# Side-chain changes in a minibinder against a bacterial hydrolase

The starting design is a 71-residue minibinder that lays two helices against a hydrolase from a Pseudomonadota bacterium. All structures and outcomes described here are computed predictions, and none has been verified by measurement.

Target sequence: MSKEQNQEEQNQADILLMIVDWQEKLHNAMPEHLREEALKKASNLKWLFEELGHPIIITEQYPKGLGPTHTALQPVDAISKMSFSAIGNAQVVEQLKALQPQQVILVGMETHICISQTCRDLCQANIPVWCVTDACLSRHKVDWKYALQKMVVDGARLITAEAAMFEIIETAEHPLFKELSRRIR

Starting binder: GDEDDDELMAAFYYMFAVLSSNGVLSKEELQEIWQALVDEPSATPAMLERAREALQEYAAENGFSWDPDDQ

Structure prediction before any mutation:
Amino acid sequence: MSKEQNQEEQNQADILLMIVDWQEKLHNAMPEHLREEALKKASNLKWLFEELGHPIIITEQYPKGLGPTHTALQPVDAISKMSFSAIGNAQVVEQLKALQPQQVILVGMETHICISQTCRDLCQANIPVWCVTDACLSRHKVDWKYALQKMVVDGARLITAEAAMFEIIETAEHPLFKELSRRIR
Amino acid sequence: GDEDDDELMAAFYYMFAVLSSNGVLSKEELQEIWQALVDEPSATPAMLERAREALQEYAAENGFSWDPDDQ
Repeated sequence: MSKEQNQEEQNQADILLMIVDWQEKLHNAMPEHLREEALKKASNLKWLFEELGHPIIITEQYPKGLGPTHTALQPVDAISKMSFSAIGNAQVVEQLKALQPQQVILVGMETHICISQTCRDLCQANIPVWCVTDACLSRHKVDWKYALQKMVVDGARLITAEAAMFEIIETAEHPLFKELSRRIR
Repeated sequence: GDEDDDELMAAFYYMFAVLSSNGVLSKEELQEIWQALVDEPSATPAMLERAREALQEYAAENGFSWDPDDQ
């Protein structure tokens, strides 16, 4: 039995969604013309991961100050952190050790701060990262743009939410295809 | 300095930057920001003094005064 066959089976079972700091107060500071579409994409990814039974890690930056995760993503069991990198939090690290994900799908904000530093730390730990570009936000486009470039240099792959969801379900014959198609319209 | 002190104050200043990015904060909002630091068990008197100074400077720059002790 090949390593590729074993990894393929683990990859389907070990894919992890990380939703980083999608708190209402952070969301409300993001560009008005982008944030609602990005939120819909994050919500669709969360829905897909829940339907497939794939694990989800959700973090909150300083929630006493920045408040809870956005209502559209509730209910959540969020991990509170003071570090910018999610990997700077012991509970996140403990969950990653237990899950041993073959791949992390990364969404959240801000792209150039918490997302970028989390991506760097995951790549340094040899965990493959797919950064969902249209479900990552920064207050300013320049910060978003150059953070994505830095993340590629650090070893991440860039993908859109729609592309990621279709990579996960693979065919139109998947039981969730009809509902997925409806959600992304 | 202390790694925990650096981390908490970095989180505080980042939160403040985010919350102030979409307009001038009210006195009530400044008080909420202050209280978030006060409520952290690891906040030291030095951290609170630095935060008070930053929030009072912000208020003055925007044409009003704010004092956490008046609440």

The binder's first helix supplies most of the interface. Its Tyr14 lies among target Leu26, Phe84 and Ile113 and hydrogen-bonds to Glu110, while neighbouring turns cover target Tyr62, Leu66 and Met82. The second helix and the following loop meet target Tyr62 and Lys64, the latter forming a salt bridge with binder Glu40.

Each variant changes binder residues in the current lead, the best design so far.

## The first helix and the loop beside target Lys64

The first variant combines Phe12Met and Tyr14Arg, replacing the ring against target Tyr62 and the ring bonded to target Glu110. Relative to the starting design, the pair greatly weakens the predicted association. No reliable binding pose emerges. Arginine could in principle pair with the glutamate, but probably suits the surrounding hydrophobic residues poorly.

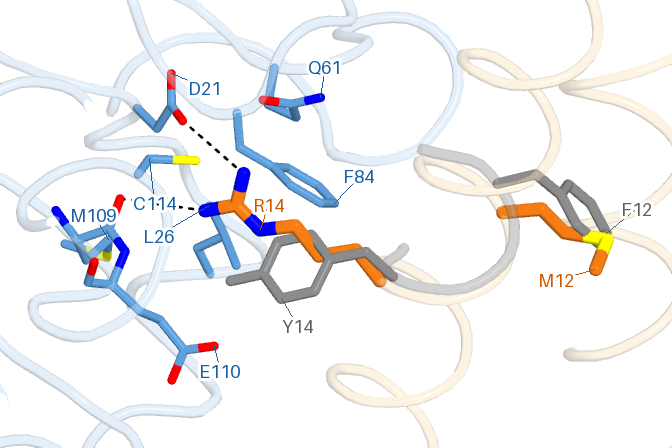
Tyr14Arg and Phe12Met, with old side chains in gray, new ones in orange and target residues, including Leu26, Phe84 and Glu110, in blue. Here and below, any dashes link polar atoms that lie close in one sampled model; a bond that most other predictions lack is treated as absent in the text.

Ala11Ser alters a residue resting on target Tyr62 and Met82, and Ile33Gln one with no steady contact. As a result, predicted affinity increases, and this variant becomes the current lead. Ser11 stays against Tyr62 and hydrogen-bonds to target Gln61 and the Met82 backbone, while Gln33 remains unengaged. A small hydroxyl satisfying nearby polar groups plausibly outweighs some lost packing on target Tyr62 and Leu66, although neither change is tested alone.

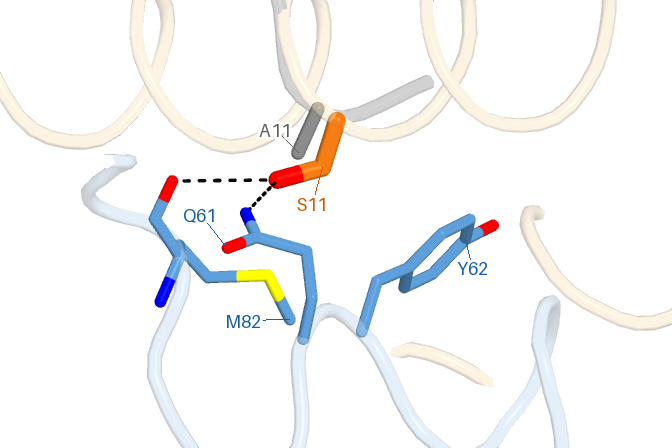
Ala11Ser beside target Gln61, Tyr62 and Met82.

Leu37Tyr changes a residue whose backbone bonds to target Tyr62, and Glu40Leu one lying against Tyr62 and Lys64. This binder should bind far less avidly than the current lead. It cannot be placed with confidence, perhaps because a bulky ring arrives just as the negative charge beside the lysine disappears.

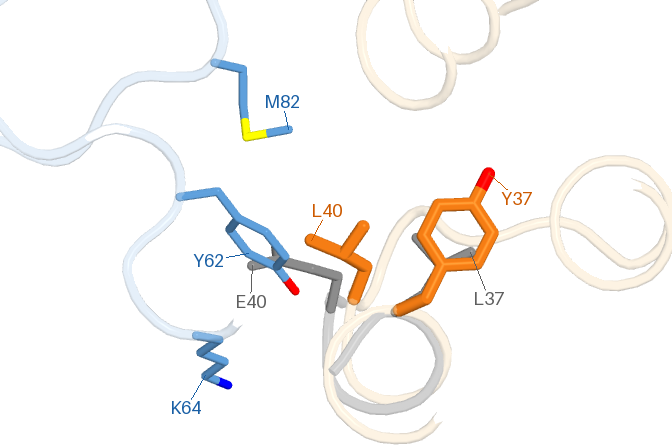
Glu40Leu and Leu37Tyr near target Tyr62, Lys64 and Met82.

Ala17Leu enlarges a residue that grazes target Arg139, while Glu40Lys reverses the charge beside target Tyr62 and Lys64. If both are made, binding is likely to be much poorer. The complex has no well-defined arrangement, and repulsion between the lysines is one possible cause.

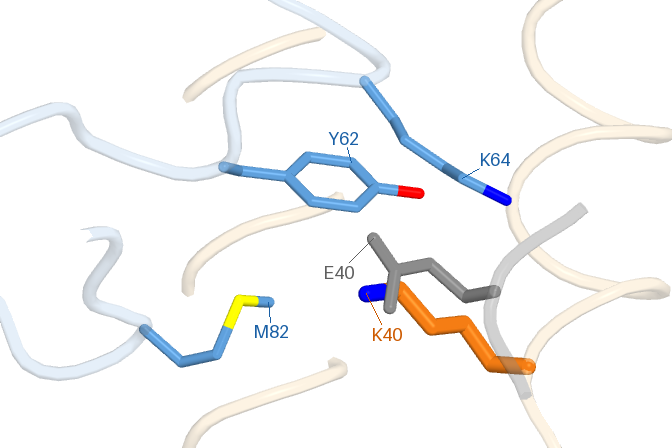
Glu40Lys with target Tyr62, Lys64 and Met82.

## The surfaces flanking target Tyr62

Ala10Gln replaces a methyl group on target Phe84, and Met15Arg a side chain spanning target Tyr62, Gly65 and Leu66. Probably, these changes leave the binder binding much less tightly. Arg15 reaches the same residues, but Gln10 leaves Phe84 and binder Ser11 loses its bond to target Gln61. New polar contacts from the second helix apparently cannot compensate for unsettling the first.

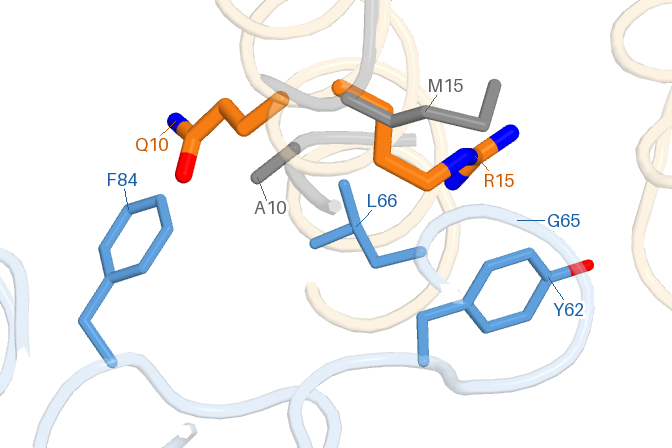
Met15Arg and Ala10Gln among target Tyr62, Gly65, Leu66 and Phe84.

Met15Lys puts a charge on that same patch, and Glu40Phe removes one beside target Tyr62 and Lys64. Together they sharply weaken the modelled association relative to the current lead. No dependable pose is found; burying an amine against largely nonpolar groups may add to the cost of losing the carboxylate.

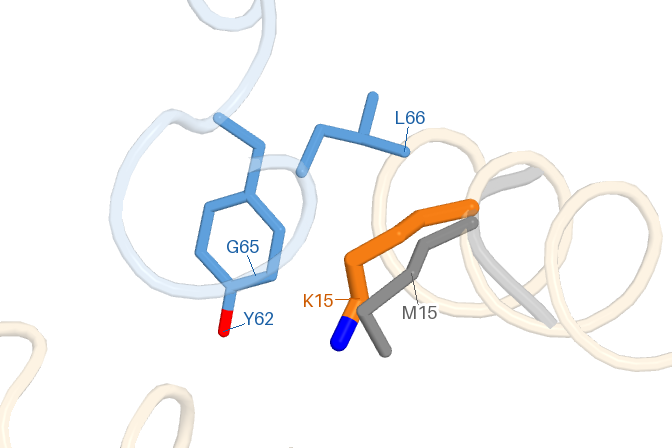
Met15Lys facing target Tyr62, Gly65 and Leu66.

Glu7Arg changes a residue lying on target Met82 and Ser83, and Phe12Tyr one that now only brushes target Tyr62. Computed affinity falls steeply as a result. Arg7 adds a hydrogen bond to the target Gly88 backbone and Tyr12 settles against Tyr62, but binder Asp39 and Glu40 lose their packing on target Lys64 and Tyr62, respectively. Gains along one helix may come at the other's expense.

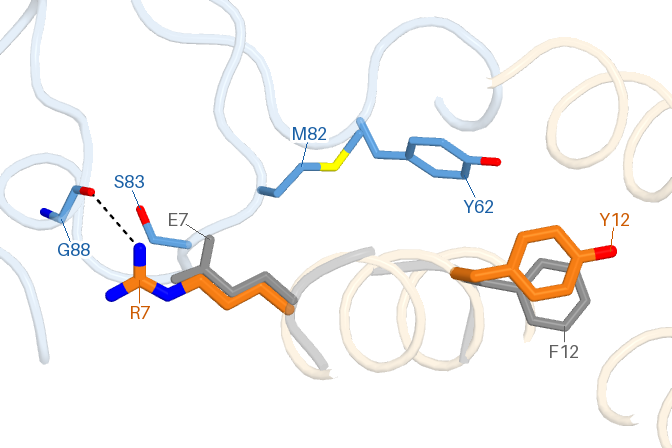
Glu7Arg and Phe12Tyr with target Tyr62, Met82, Ser83 and Gly88.

Met15Leu introduces branching over target Tyr62, Gly65 and Leu66, and Ala36Ile enlarges a residue touching target Lys64. The resulting binder should bind much less avidly than the current lead. Leu15 keeps its partners, but Ile36 meets Tyr62 instead of Lys64, and the backbone bond from binder Leu37 to Tyr62 disappears. The branched side chains may push the second helix out of position.

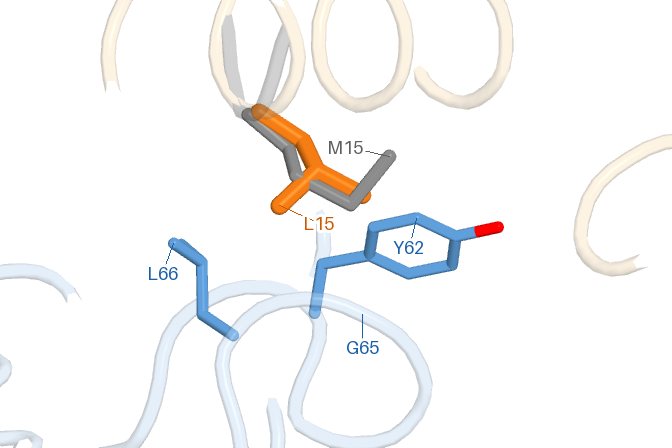
Met15Leu against target Tyr62, Gly65 and Leu66.

Leu8Asn alters a contact with target Tyr62 and Met82, and Ala10Leu the contact with target Phe84. With both in place, binding is likely to be far poorer. No convincing pose remains, possibly because asparagine gives up hydrophobic cover while leucine crowds a close approach.

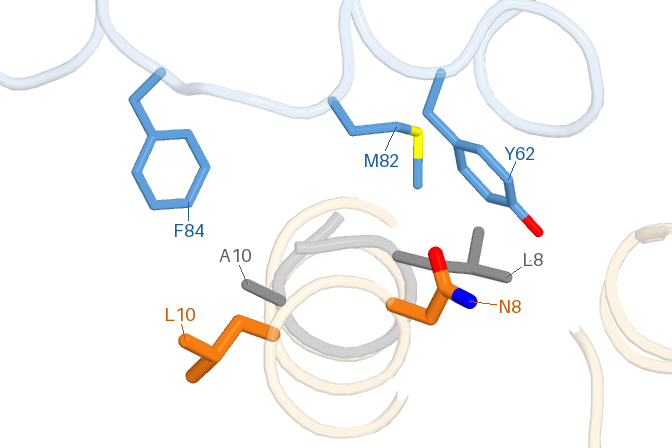
Leu8Asn and Ala10Leu near target Tyr62, Met82 and Phe84.

Glu7Asp shortens the side chain on target Met82 and Ser83, and Glu40Trp enlarges the one on target Tyr62 and Lys64. The pair probably leaves the binder far less tightly bound. Asp7 no longer reaches Ser83, and although Trp40 touches Tyr62, Lys64 and Met82, binder Leu37 loses its backbone bond. Extra aromatic surface seems a poor exchange for these interactions.

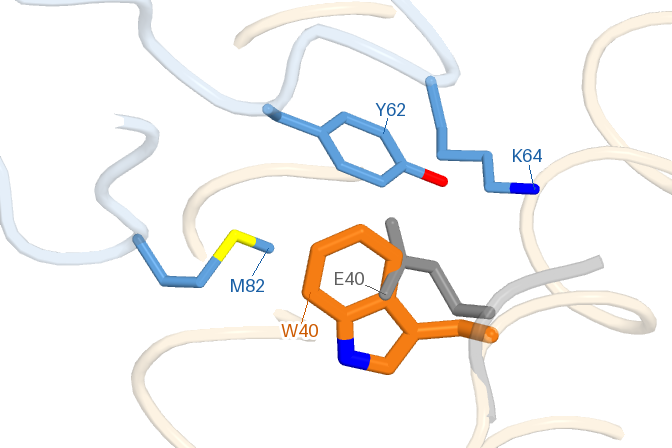
Glu40Trp beside target Tyr62, Lys64 and Met82.

Val18Thr brings a hydroxyl to a contact with target Leu26, and Ala36Arg a positive charge to a contact with target Lys64. Relative to the current lead, the predicted association is greatly weakened. The binder's placement becomes uncertain, which could reflect a polar group on a greasy surface, like charges side by side, or both.

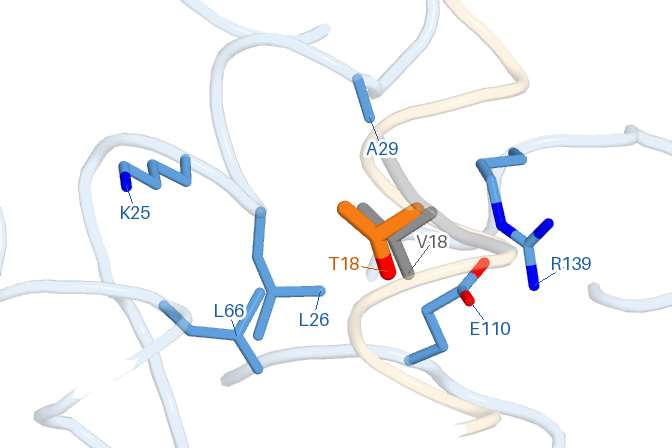
Val18Thr surrounded by target residues including Leu26, Ala29 and Leu66.

## The middle and end of the first helix

Met15Ala trims the side chain over target Tyr62, Gly65 and Leu66, while Asn22Gln lengthens one that skims target Asn28 and Ala29. Modelled affinity increases, and both changes are carried forward in the current lead. Ala15 still touches Tyr62 and Leu66, and Gln22 rests on Ala29. Binder Val18 regains target Leu66, and binder Gln33 bonds to the Gly65 backbone. The smaller residue may let both helices settle closer, though Gln22 could share the credit.

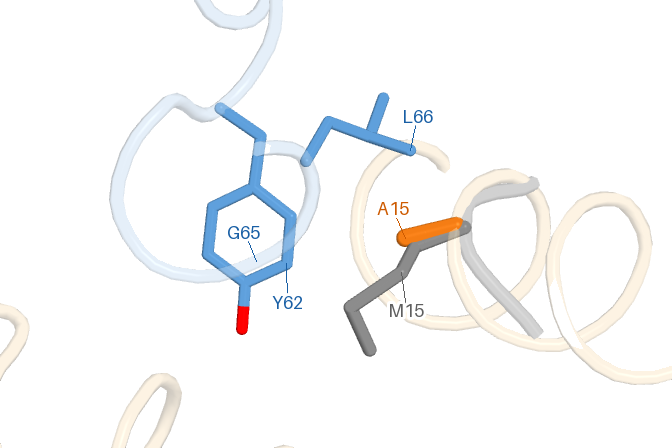
Met15Ala with target Tyr62, Gly65 and Leu66.

Ser11Met replaces the residue bonded to target Gln61 and Met82, and Asp39Asn neutralises one against target Lys64. This binder should bind less avidly than the current lead. Met11 touches target Gln61, Tyr62, Met82 and Phe84 without hydrogen bonding, and binder Leu8 loses its packing. The longer side chain probably props this end of the helix away from the surface.

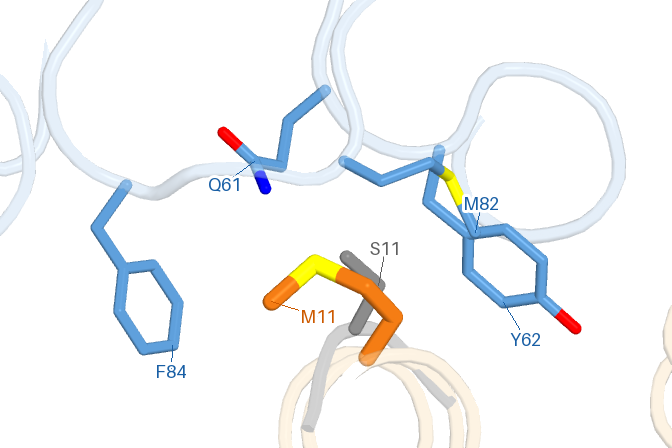
Ser11Met among target Gln61, Tyr62, Met82 and Phe84.

Ala15His adds bulk against target Tyr62 and Leu66, as does Val18Leu against target Leu26 and Leu66. If both are made, binding is likely to be much poorer. His15 bonds to the target Gly65 backbone in place of binder Gln33, and Leu18 trades Leu66 for target Ala29 and Arg139. The larger residues appear to displace useful contacts.

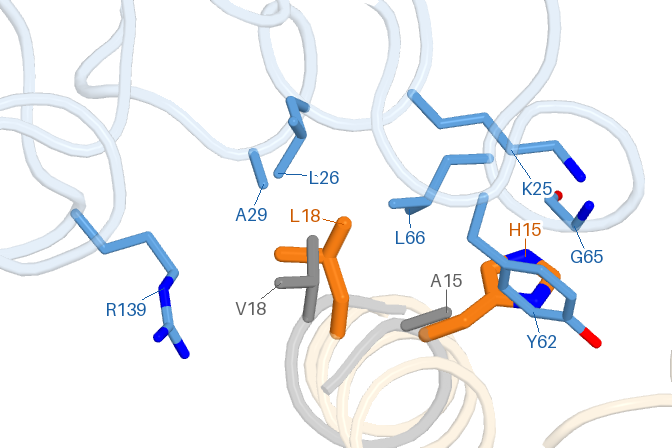
Val18Leu and Ala15His with target residues including Leu26, Ala29, Gly65 and Leu66.

## The periphery and the end of the second helix

Glu3Arg and Gln35Asp alter residues with no lasting target contact. They probably leave the binder binding about as tightly, and the current lead is retained. Neither new residue engages the target, which may explain the tolerance. Binder Asp39 gains a salt bridge and a backbone hydrogen bond with target Lys64, without evident benefit.

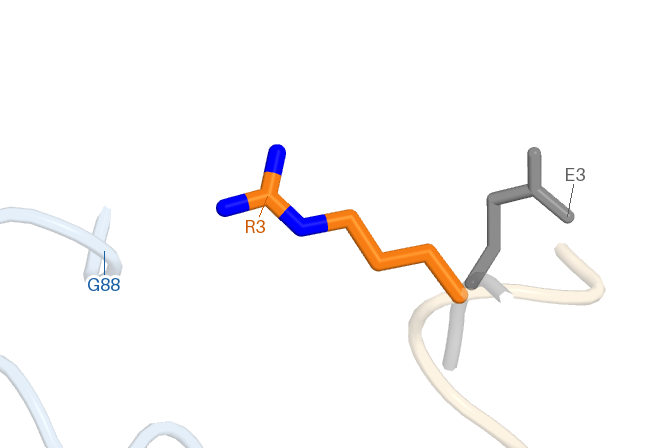
Glu3Arg shown with target Gly88.

Ala36Met extends the residue on target Lys64, and Leu37Phe places a ring where the binder backbone bonds to target Tyr62. Relative to the current lead, the computed association weakens. Met36 keeps Lys64, but Phe37 only grazes Tyr62, and binder Gln33 loses its bond to target Gly65. The added bulk may shift the second helix.

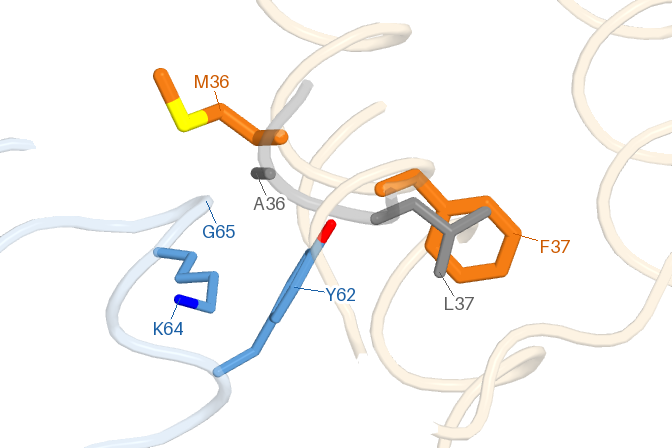
Ala36Met and Leu37Phe near target Tyr62, Lys64 and Gly65.

Leu37Ala shrinks that backbone-bonded residue, and Glu40Gln neutralises one that now lies on target Tyr62 and Met82 and forms a salt bridge with Lys64. Expected affinity decreases as a result. Ala37 preserves the backbone bond, but Gln40 retains only Met82. Since glutamine is close to glutamate in size, the charge probably matters, although the missing leucine may contribute.

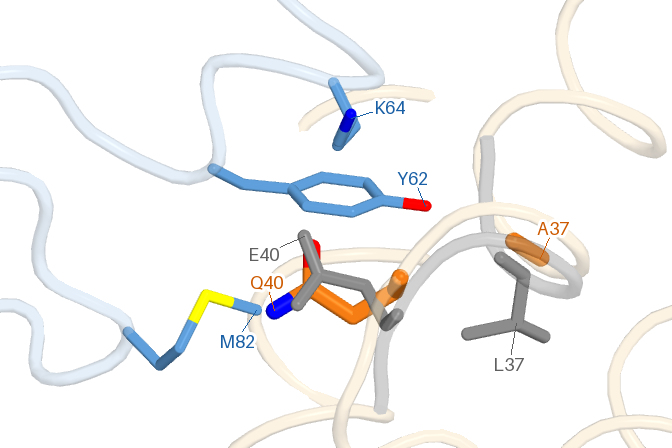
Glu40Gln and Leu37Ala beside target Tyr62, Lys64 and Met82.

Ala15Asn puts an amide at the contact with target Tyr62 and Leu66, and Leu37Trp enlarges the residue bonded to Tyr62. This binder should bind far less avidly than the current lead. With no trustworthy pose, contacts cannot explain the loss, but crowding on both helices is plausible.

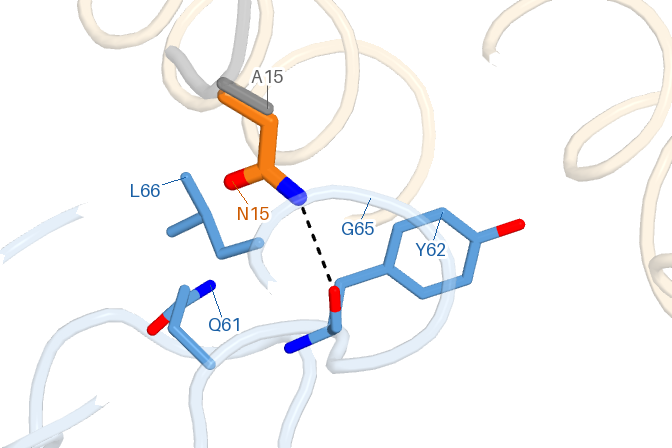
Ala15Asn with target Gln61, Tyr62, Gly65 and Leu66.

## The interface as a whole

The best design carries Ala11Ser, Met15Ala, Asn22Gln and Ile33Gln. It is predicted to bind far better than the starting design, with a confidently modelled interface.

Final binder: GDEDDDELMASFYYAFAVLSSQGVLSKEELQEQWQALVDEPSATPAMLERAREALQEYAAENGFSWDPDDQ

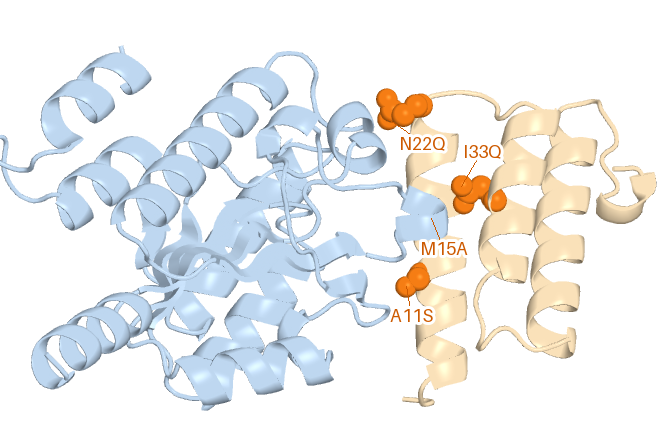
The final complex, with the target in pale blue, the binder in pale orange and side chains that differ from the start as orange spheres.

Because changes come in pairs, preferences at single positions are inferences. The predictions favor a first helix with small residues where it approaches the target: Ala10 on Phe84, Ser11 bonded to Gln61 and the Met82 backbone, and Ala15 over Tyr62 and Leu66. Around these, they favor hydrophobic binder residues Leu8 and Val18, the aromatic Tyr14 bonded to target Glu110, and the reach of Glu7 and Gln22 at either end.

Along the second helix and loop, the favored binder has Gln33 bonded to target Gly65, a small Ala36, Leu37 with its backbone bonded to target Tyr62, and a negative Glu40 beside target Lys64. The predictions argue against extra bulk at binder positions 10, 11, 15, 36 and 37, polar replacements at 8 and 18, and loss of Tyr14 or Glu40. Larger side chains often reach new target residues, but the designs predicted to bind best keep both helices seated together.